# A nanobody interface on a bacterial RidA family protein

The binder covered a loop-rich surface of a bacterial RidA family protein, comprising a proline-rich stretch near the N terminus, a neighbouring loop and a patch near the C terminus. All structures and binding outcomes were computed, and none was measured.

Target sequence: MPRDIIYTPKAAKPPPMYSQAVRAAGLVFVSGTAPTDPETGQFVGSTVQEQTRQCLTNIAAILEAAGSAMDKIVSVTIVLADEDDFAGMNEEYLRWFPANPPARQGAKLPARVPGLKVSIAAIAEA

Starting nanobody: QVQLQESGGGLVQPGGSLRLSCAASGDNFSLYDVGWYRQAPGHQRELVAVKATNGFTYYTESVKGRFTISRDNARKMVYLQMNSLKPEDTAVYYCNAVEWKYGPFVGQYKHYWGQGTQVTVSS

Computed backbone of the complex, before any changes:
């Protein structure tokens, strides 16, 4: 069963070590997605809410390129730089998953990255 | 840091071919994704093709099957073979390289651009 590499210029470019997403086994596996503006290559926003919105915006574009959608997400991984940002991340997150939310897990970044507050990965039905 | 210089543009008749070249100088060329963009008068710059270091290749829909991007890491060169050219391919073509600034889970990056080379398709 061949794997499809997903790429769209409407989301942040992936570095050479991974793809934006891979479609395989009836699913779309979206890599950890930073709050990066695809045009500038820079993080968008100074708050965790703004960064969560940009991460999810990038994921939405990647899923569209894969023939999927945000409402087909079954699993989400949230990575936060600071646990004090949990509430602010959830504030924006709930706007995107108002009903039948996906499974979710979380982690904390092992090291500081200047300006980065949140990164999000997802698995969706194809 | 990388500096990019395009060549190979020119005037060609519809249905013709051109090969654009881009010479890179500087460090770490093999680690950058490379690509071509184009900008027609009165239009925004648009992505044409990408060639990643891992072999991944992307083409915008309007050039699929007609254009081929390639790279030669040893010579620090990027190429765009453009076949079956159409008047709507008329534009300034820019070589592009993308450098990532921080670790494998951080998506910040910087674009480097060449000066551009004019491609004109008309009889």
């Amino acid at each position: 069963m061949p794997r499809d590499i997903i790429y769209t210029p409407k989301a942040a470019k992936p570095p050479p070590m991974y793809s934006q997403a891979v479609r395989a086994a009836g699913l779309v596996f979206v890599s950890g997605t930073a709050p990066t503006d695809p045009e500038t290559g820079q993080f968008v926003g100074s708050t965790v809410q703004e960064q969560t919105r940009q991460c999810l915006t990038n994921i939405a574009a990647i899923l569209e390129a894969a023939g999927s959608a945000m409402d087909k997400i079954v699993s989400v991984t949230i990575v936060l730089a600071d646990e004090d940002d949990f509430a602010g991340m959830n504030e924006e997150y709930l706007r995107w998953f108002p009903a039948n939310p996906p499974a979710r897990q979380g982690a904390k970044l092992p090291a500081r990255v200047p300006g980065l507050k949140v990164s999000i990965a997802a698995i969706a039905e194809a | 840091q990388v500096q990019l210089q395009e060549s190979g543009g020119g005037l060609v008749q519809p249905g013709g071919s051109l090969r654009l070249s881009c010479a890179a100088s500087g460090d770490n060329f093999s680690l950058y994704d490379v690509g071509w963009y184009r900008q027609a008068p009165g239009h925004q710059r648009e992505l044409v093709a990408v060639k990643a270091t891992n072999g991944f290749t992307y083409y915008t829909e309007s050039v699929k099957g007609r254009f081929t991007i390639s790279r030669d890491n040893a010579r620090k060169m990027v190429y765009l073979q453009m076949n079956s050219l159409k008047p709507e391919d008329t534009a300034v073509y820019y070589c592009n390289a993308v450098e990532w600034k921080y670790g494998p889970f951080v998506g910040q990056y910087k674009h480097y651009w060449g000066q551009g080379t004019q491609v004109t398709v008309s009889s």

Residues are numbered sequentially along each chain, without an antibody numbering scheme. Initially, the binder's CDR2 lay against target I5, Y7 and P16, while CDR3 spanned target K13–P16, T36–F43 and V113. Each round mutated the current lead and was compared with it.

## CDR3 and the target loops

Round 1 changed CDR3 from P to D at position 104, G to L at 107 and Y to I at 109. The predicted effect was to weaken binding greatly. No reliable pose emerged. Y109 had contacted target A12, K13, T36 and G41 and hydrogen-bonded to the target backbone, so its loss was a plausible, though unisolated, cause.

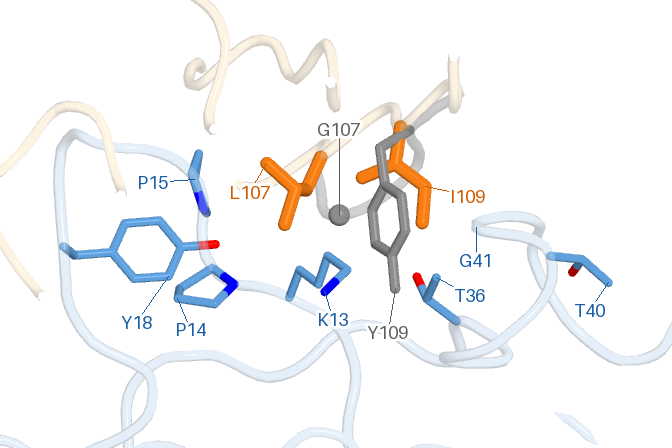
Y to I at 109 and G to L at 107, laid onto the earlier pose near target K13, Y18 and T36, with old side chains gray, new ones orange and target residues blue. Throughout, dashed lines are the polar contacts of just the one model drawn; a bond that most other predictions lack is treated as absent in the text.

Round 2 changed W to F at position 100 in CDR3. The best estimate was that this strengthened binding. Phenylalanine retained the contacts with target P14, P15 and P16 and added K13, suggesting that the smaller ring fitted this nonpolar stretch better. Binder Q108 also moved its hydrogen bond from target Q42 to the F43 backbone. The variant became the current lead.

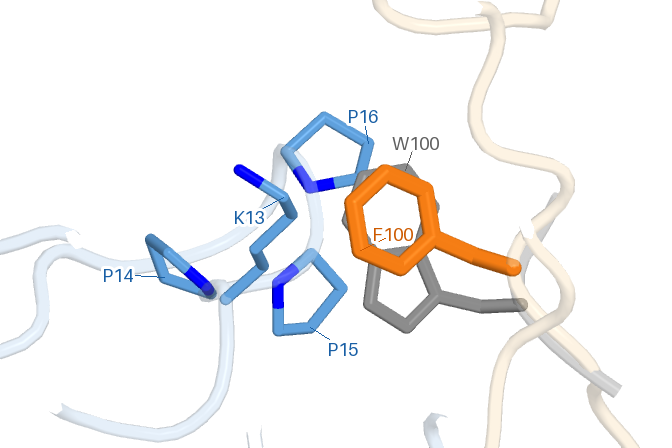
W to F at 100 beside target K13–P16.

Round 3 combined P to I at position 104, Q to W at 108 and Y to I at 109. Predicted affinity fell far below that of the current lead. The binder could not be placed with confidence. P104 had only grazed the target, whereas Q108 had rested against target Q42 and F43 and Y109 had been extensively engaged, making those two the likelier losses.

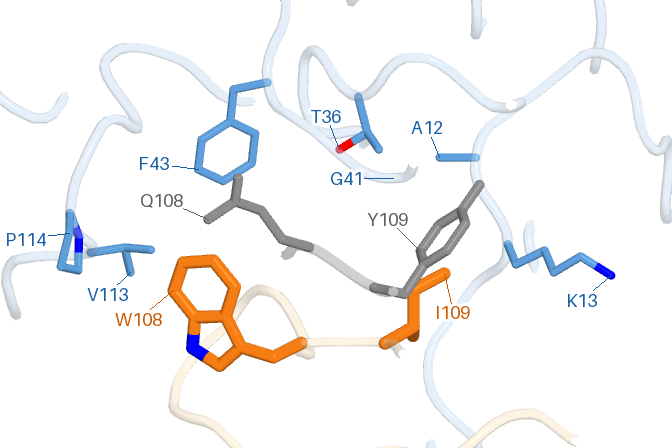
Y to I at 109 and Q to W at 108 near target K13, G41 and F43.

Round 4 changed Y to H at position 109. With this mutation, the current lead was expected to remain the better binder. Histidine kept contact with target K13, P38 and G41 but lost A12, T36 and the hydrogen bonds to K13, P38 and Q42. The shorter ring, lacking a hydroxyl, apparently could not span the site.

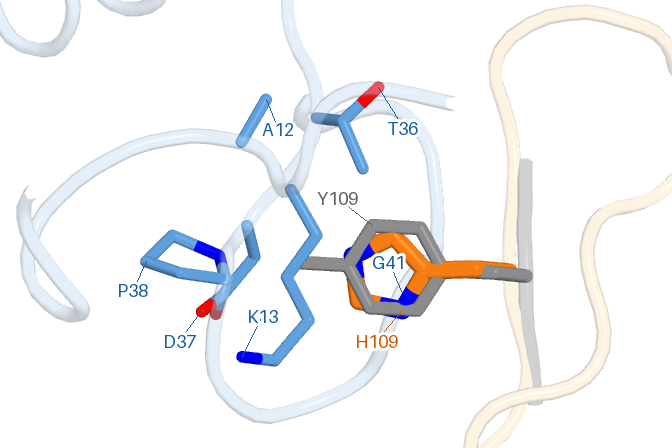
Y to H at 109 among target A12, K13, T36, P38 and G41.

## CDR2 and CDR3 along the N-terminal stretch

Round 5 changed Y to E at position 58 in CDR2 and F to H at 100. Once both were introduced, the modelled interaction weakened sharply. No dependable pose remained. Y58 had covered target Y7 and P9, and F100 had covered K13–P16; more polar replacements probably suited these surfaces poorly.

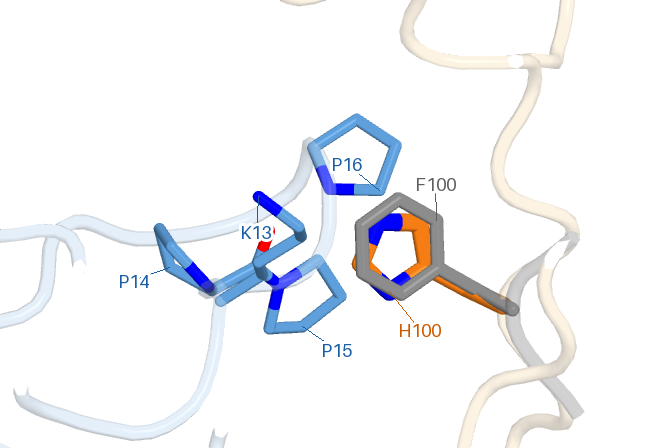
F to H at 100 beside target K13–P16.

Round 6 changed Y to R at position 109. Its predicted effect was a severe loss of binding. The model gave no trustworthy pose. A flexible, charged side chain presumably could not reproduce the tyrosine's ring contacts and hydrogen bonds beside target K13 and P38.

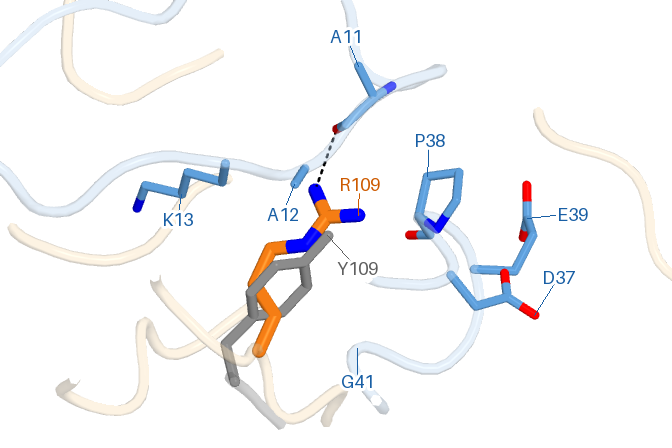
Y to R at 109 near target K13, D37, P38 and E39.

Round 7 changed CDR2 from N to W at position 54 and Y to K at 58. The calculation suggested weaker binding. W54 preserved the contact and backbone hydrogen bond with target P16, while K58 kept Y7 but lost P9. Binder D33 gained a salt bridge to target K13, but binder Y37 and H111 disengaged from that lysine. Losing the ring at 58 may have contributed.

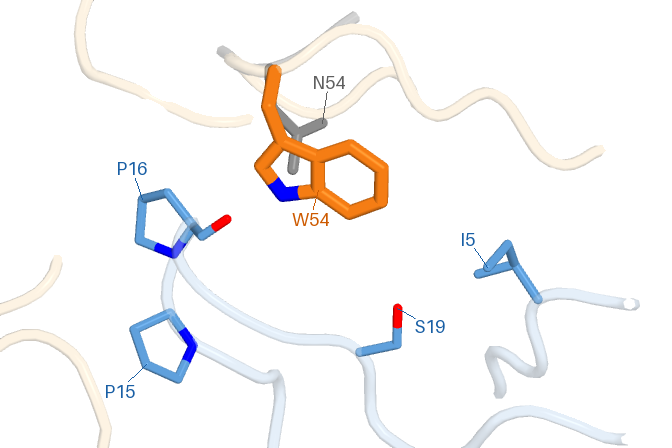
N to W at 54 near target I5, P15 and P16.

## The centre of CDR3 and its surroundings

Round 8 changed G to Y at position 107 and H to R at 111, both in CDR3. Computed affinity increased over the current lead. Y107 kept glycine's backbone hydrogen bond to target T36 and added contacts with A34, F43 and L116, probably filling an empty hydrophobic recess. R111 left target K13 and hydrogen-bonded to the P38 backbone as well as that of E39. Binder D33 formed a salt bridge to K13 as binder Y37 lost its hydrogen bond there. Both mutations were carried forward, their contributions unresolved.

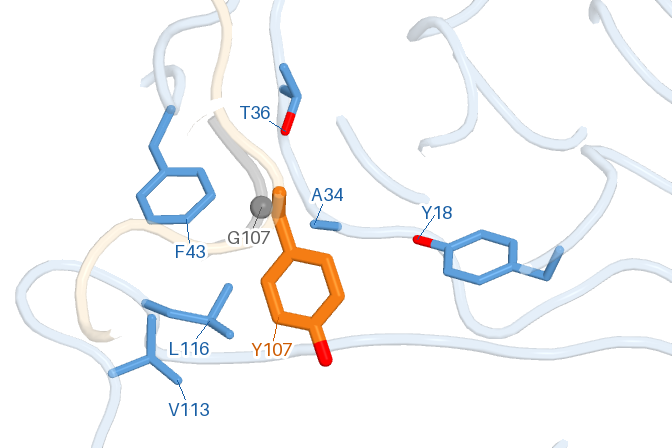
G to Y at 107 among target A34, T36, F43 and L116.

Round 9 combined N to M at position 54, V to I at 98 and Y to Q at 107. With these in place, the current lead was predicted to bind far better than the variant. M54 lost the hydrogen bond to target P16, while I98 still touched K13. Q107 gained hydrogen bonds to the target G32 and A34 backbone but abandoned F43 and L116, suggesting that polar contacts compensated poorly for hydrophobic burial.

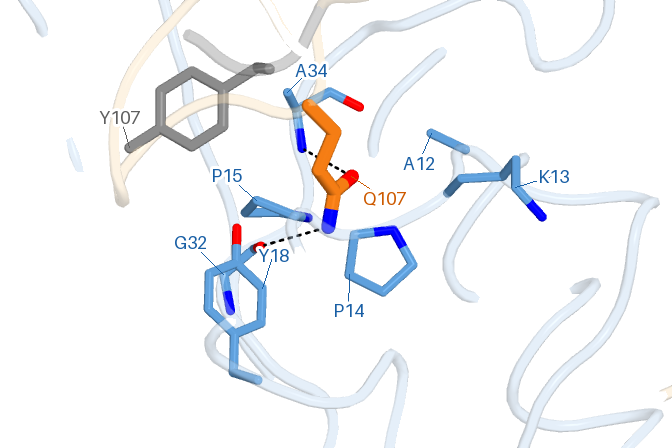
Y to Q at 107 near target A12, G32 and A34.

Round 10 changed A to T at position 52 in CDR2. After this substitution, the modelled interaction persisted essentially unaltered. Neither residue touched the target consistently, which probably explained the tolerance. The mutation was not retained.

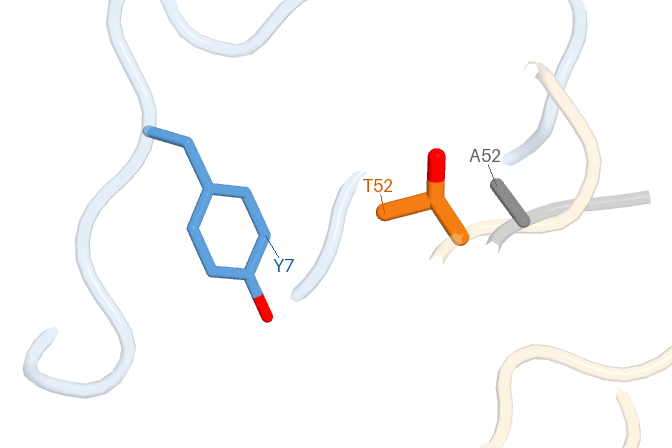
A to T at 52 near target Y7.

Round 11 changed CDR3 from V to A at position 98 and V to T at 106. The predicted result was much weaker binding. A98 scarcely reached target K13, and T106 moved from V113 to P15. Binder N54 and Y58 also lost contact with target P16 and Y7, respectively, so the smaller and more polar replacements may have unsettled the wider interface.

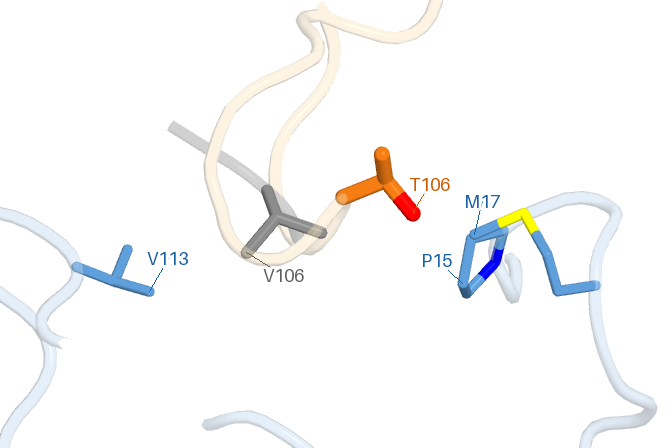
V to T at 106 near target P15, M17 and V113.

Round 12 combined T to I at position 57 in CDR2, F to W at 100 and Y to G at 107. The estimate was that binding weakened greatly. Position 57 had no stable contact in either form, and W100 still covered target K13–P16. G107 retained the T36 hydrogen bond but vacated A34, F43 and L116, a likely contributor alongside the return of the less favoured tryptophan.

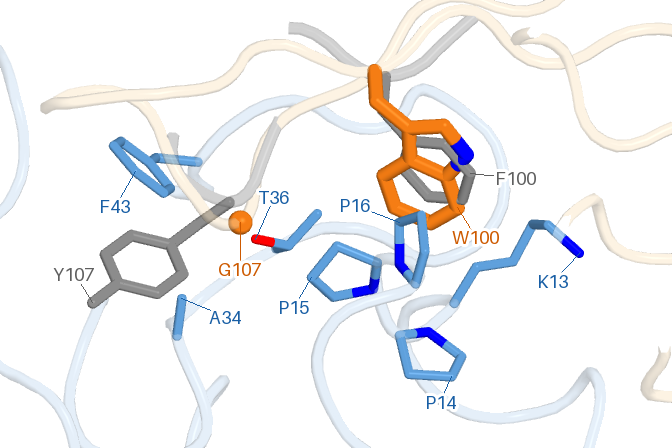
F to W at 100 and Y to G at 107 near target K13–P16, A34 and F43.

## CDR2 and the neighbouring loops

Round 13 combined F to Y at position 56, Y to I at 58 and F to V at 105. Modelled affinity dropped far below that of the current lead. Y56 still met target I5 and Y7, and I58 still met Y7. V105, replacing a residue without steady contacts, reached target V113 as binder V106 left it. These contacts did not readily explain so large a loss.

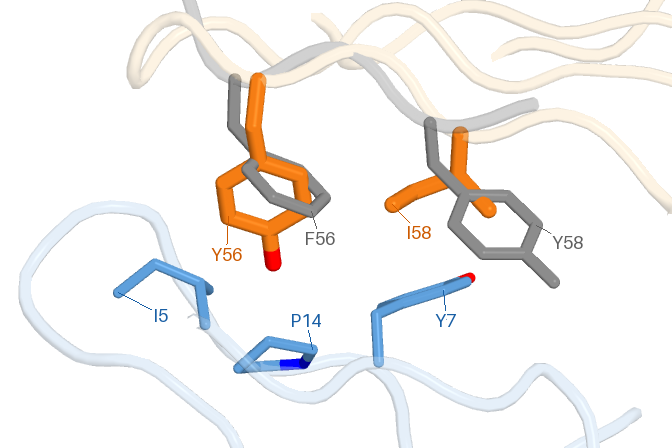
F to Y at 56 and Y to I at 58 near target I5, Y7 and P14.

Round 14 changed L to N at position 31 in CDR1 and T to I at 53 in CDR2. With both adopted, the current lead was expected to be outperformed. Position 31 had no lasting target contact before or after. I53 settled against target P16, which threonine had only brushed, making improved nonpolar contact the likelier explanation. Both mutations were kept.

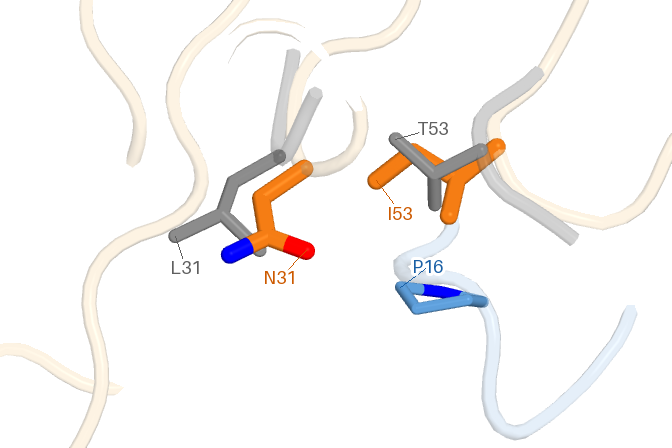
T to I at 53 and L to N at 31, with target P16.

Round 15 changed CDR2 from A to T at position 52, N to K at 54 and F to I at 56. Once these were introduced, the predicted interaction strengthened. T52 now reached target Y7, K54 traded a backbone hydrogen bond for contact against P16, and I56 kept I5 and Y7. Since T52 alone had been neutral, the gain probably depended on its neighbours. This variant became the current lead.

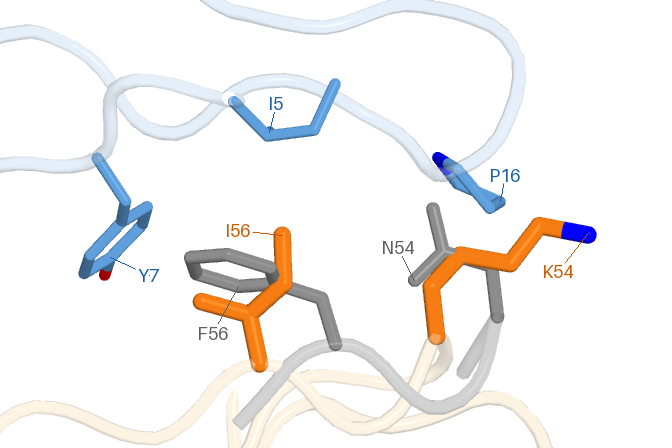
F to I at 56 and N to K at 54 near target I5, Y7 and P16.

Round 16 changed K to N at position 54 and Y to G at 107. The computed effect was to weaken binding. N54 regained its hydrogen bond to target P16 and still touched it, but G107 again left A34, F43 and L116 uncovered, the more evident cost. Neither mutation was kept.

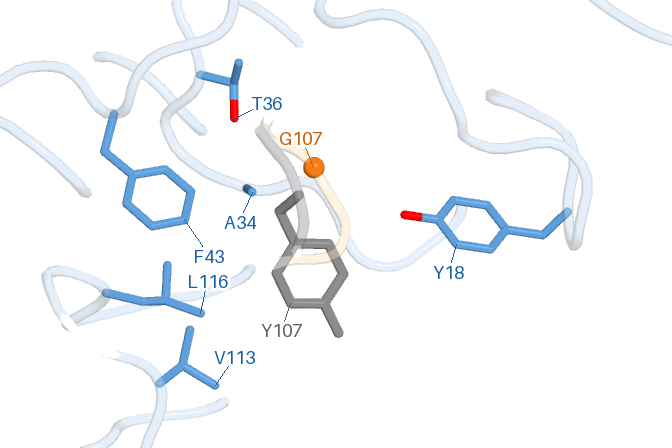
Y to G at 107 among target A34, T36, F43 and L116.

## The complete interface

The best design came from round 15. It had a confidently modelled interface and was predicted to bind far better than the starting nanobody.

Final sequence: QVQLQESGGGLVQPGGSLRLSCAASGDNFSNYDVGWYRQAPGHQRELVAVKTIKGITYYTESVKGRFTISRDNARKMVYLQMNSLKPEDTAVYYCNAVEFKYGPFVYQYKRYWGQGTQVTVSS

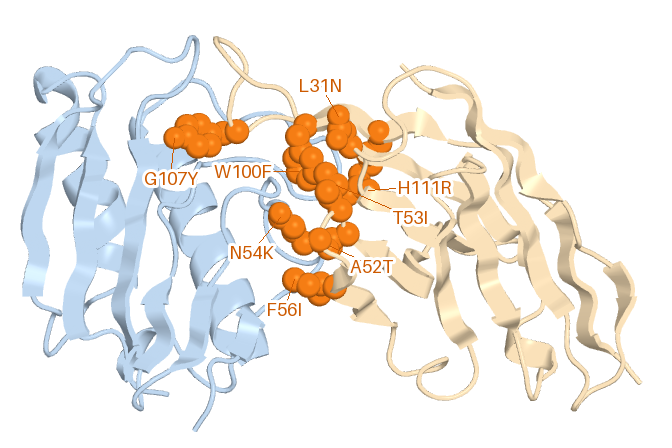
The final complex, with the target pale blue, the binder pale orange and side chains differing from the start as orange spheres.

The predictions favoured three aromatic residues in the binder's CDR3. Tyrosine at 109 bridged the target backbone at K13 and P38, and phenylalanine at 100 suited the proline stretch better than tryptophan. Tyrosine at 107 covered target A34, F43 and L116, although it was never tested alone.

Support from combined mutations extended to R111 against the target P38–E39 backbone, V98 against K13 and V106 against V113. In CDR2, the favoured arrangement placed I53 and K54 against target P16, and T52, I56 and Y58 around Y7.

The predictions argued most directly against histidine or arginine at 109. Variants that shrank 107 or made it nonaromatic, replaced Y58, or made 100 or 106 more polar also fared poorly, though always alongside other mutations.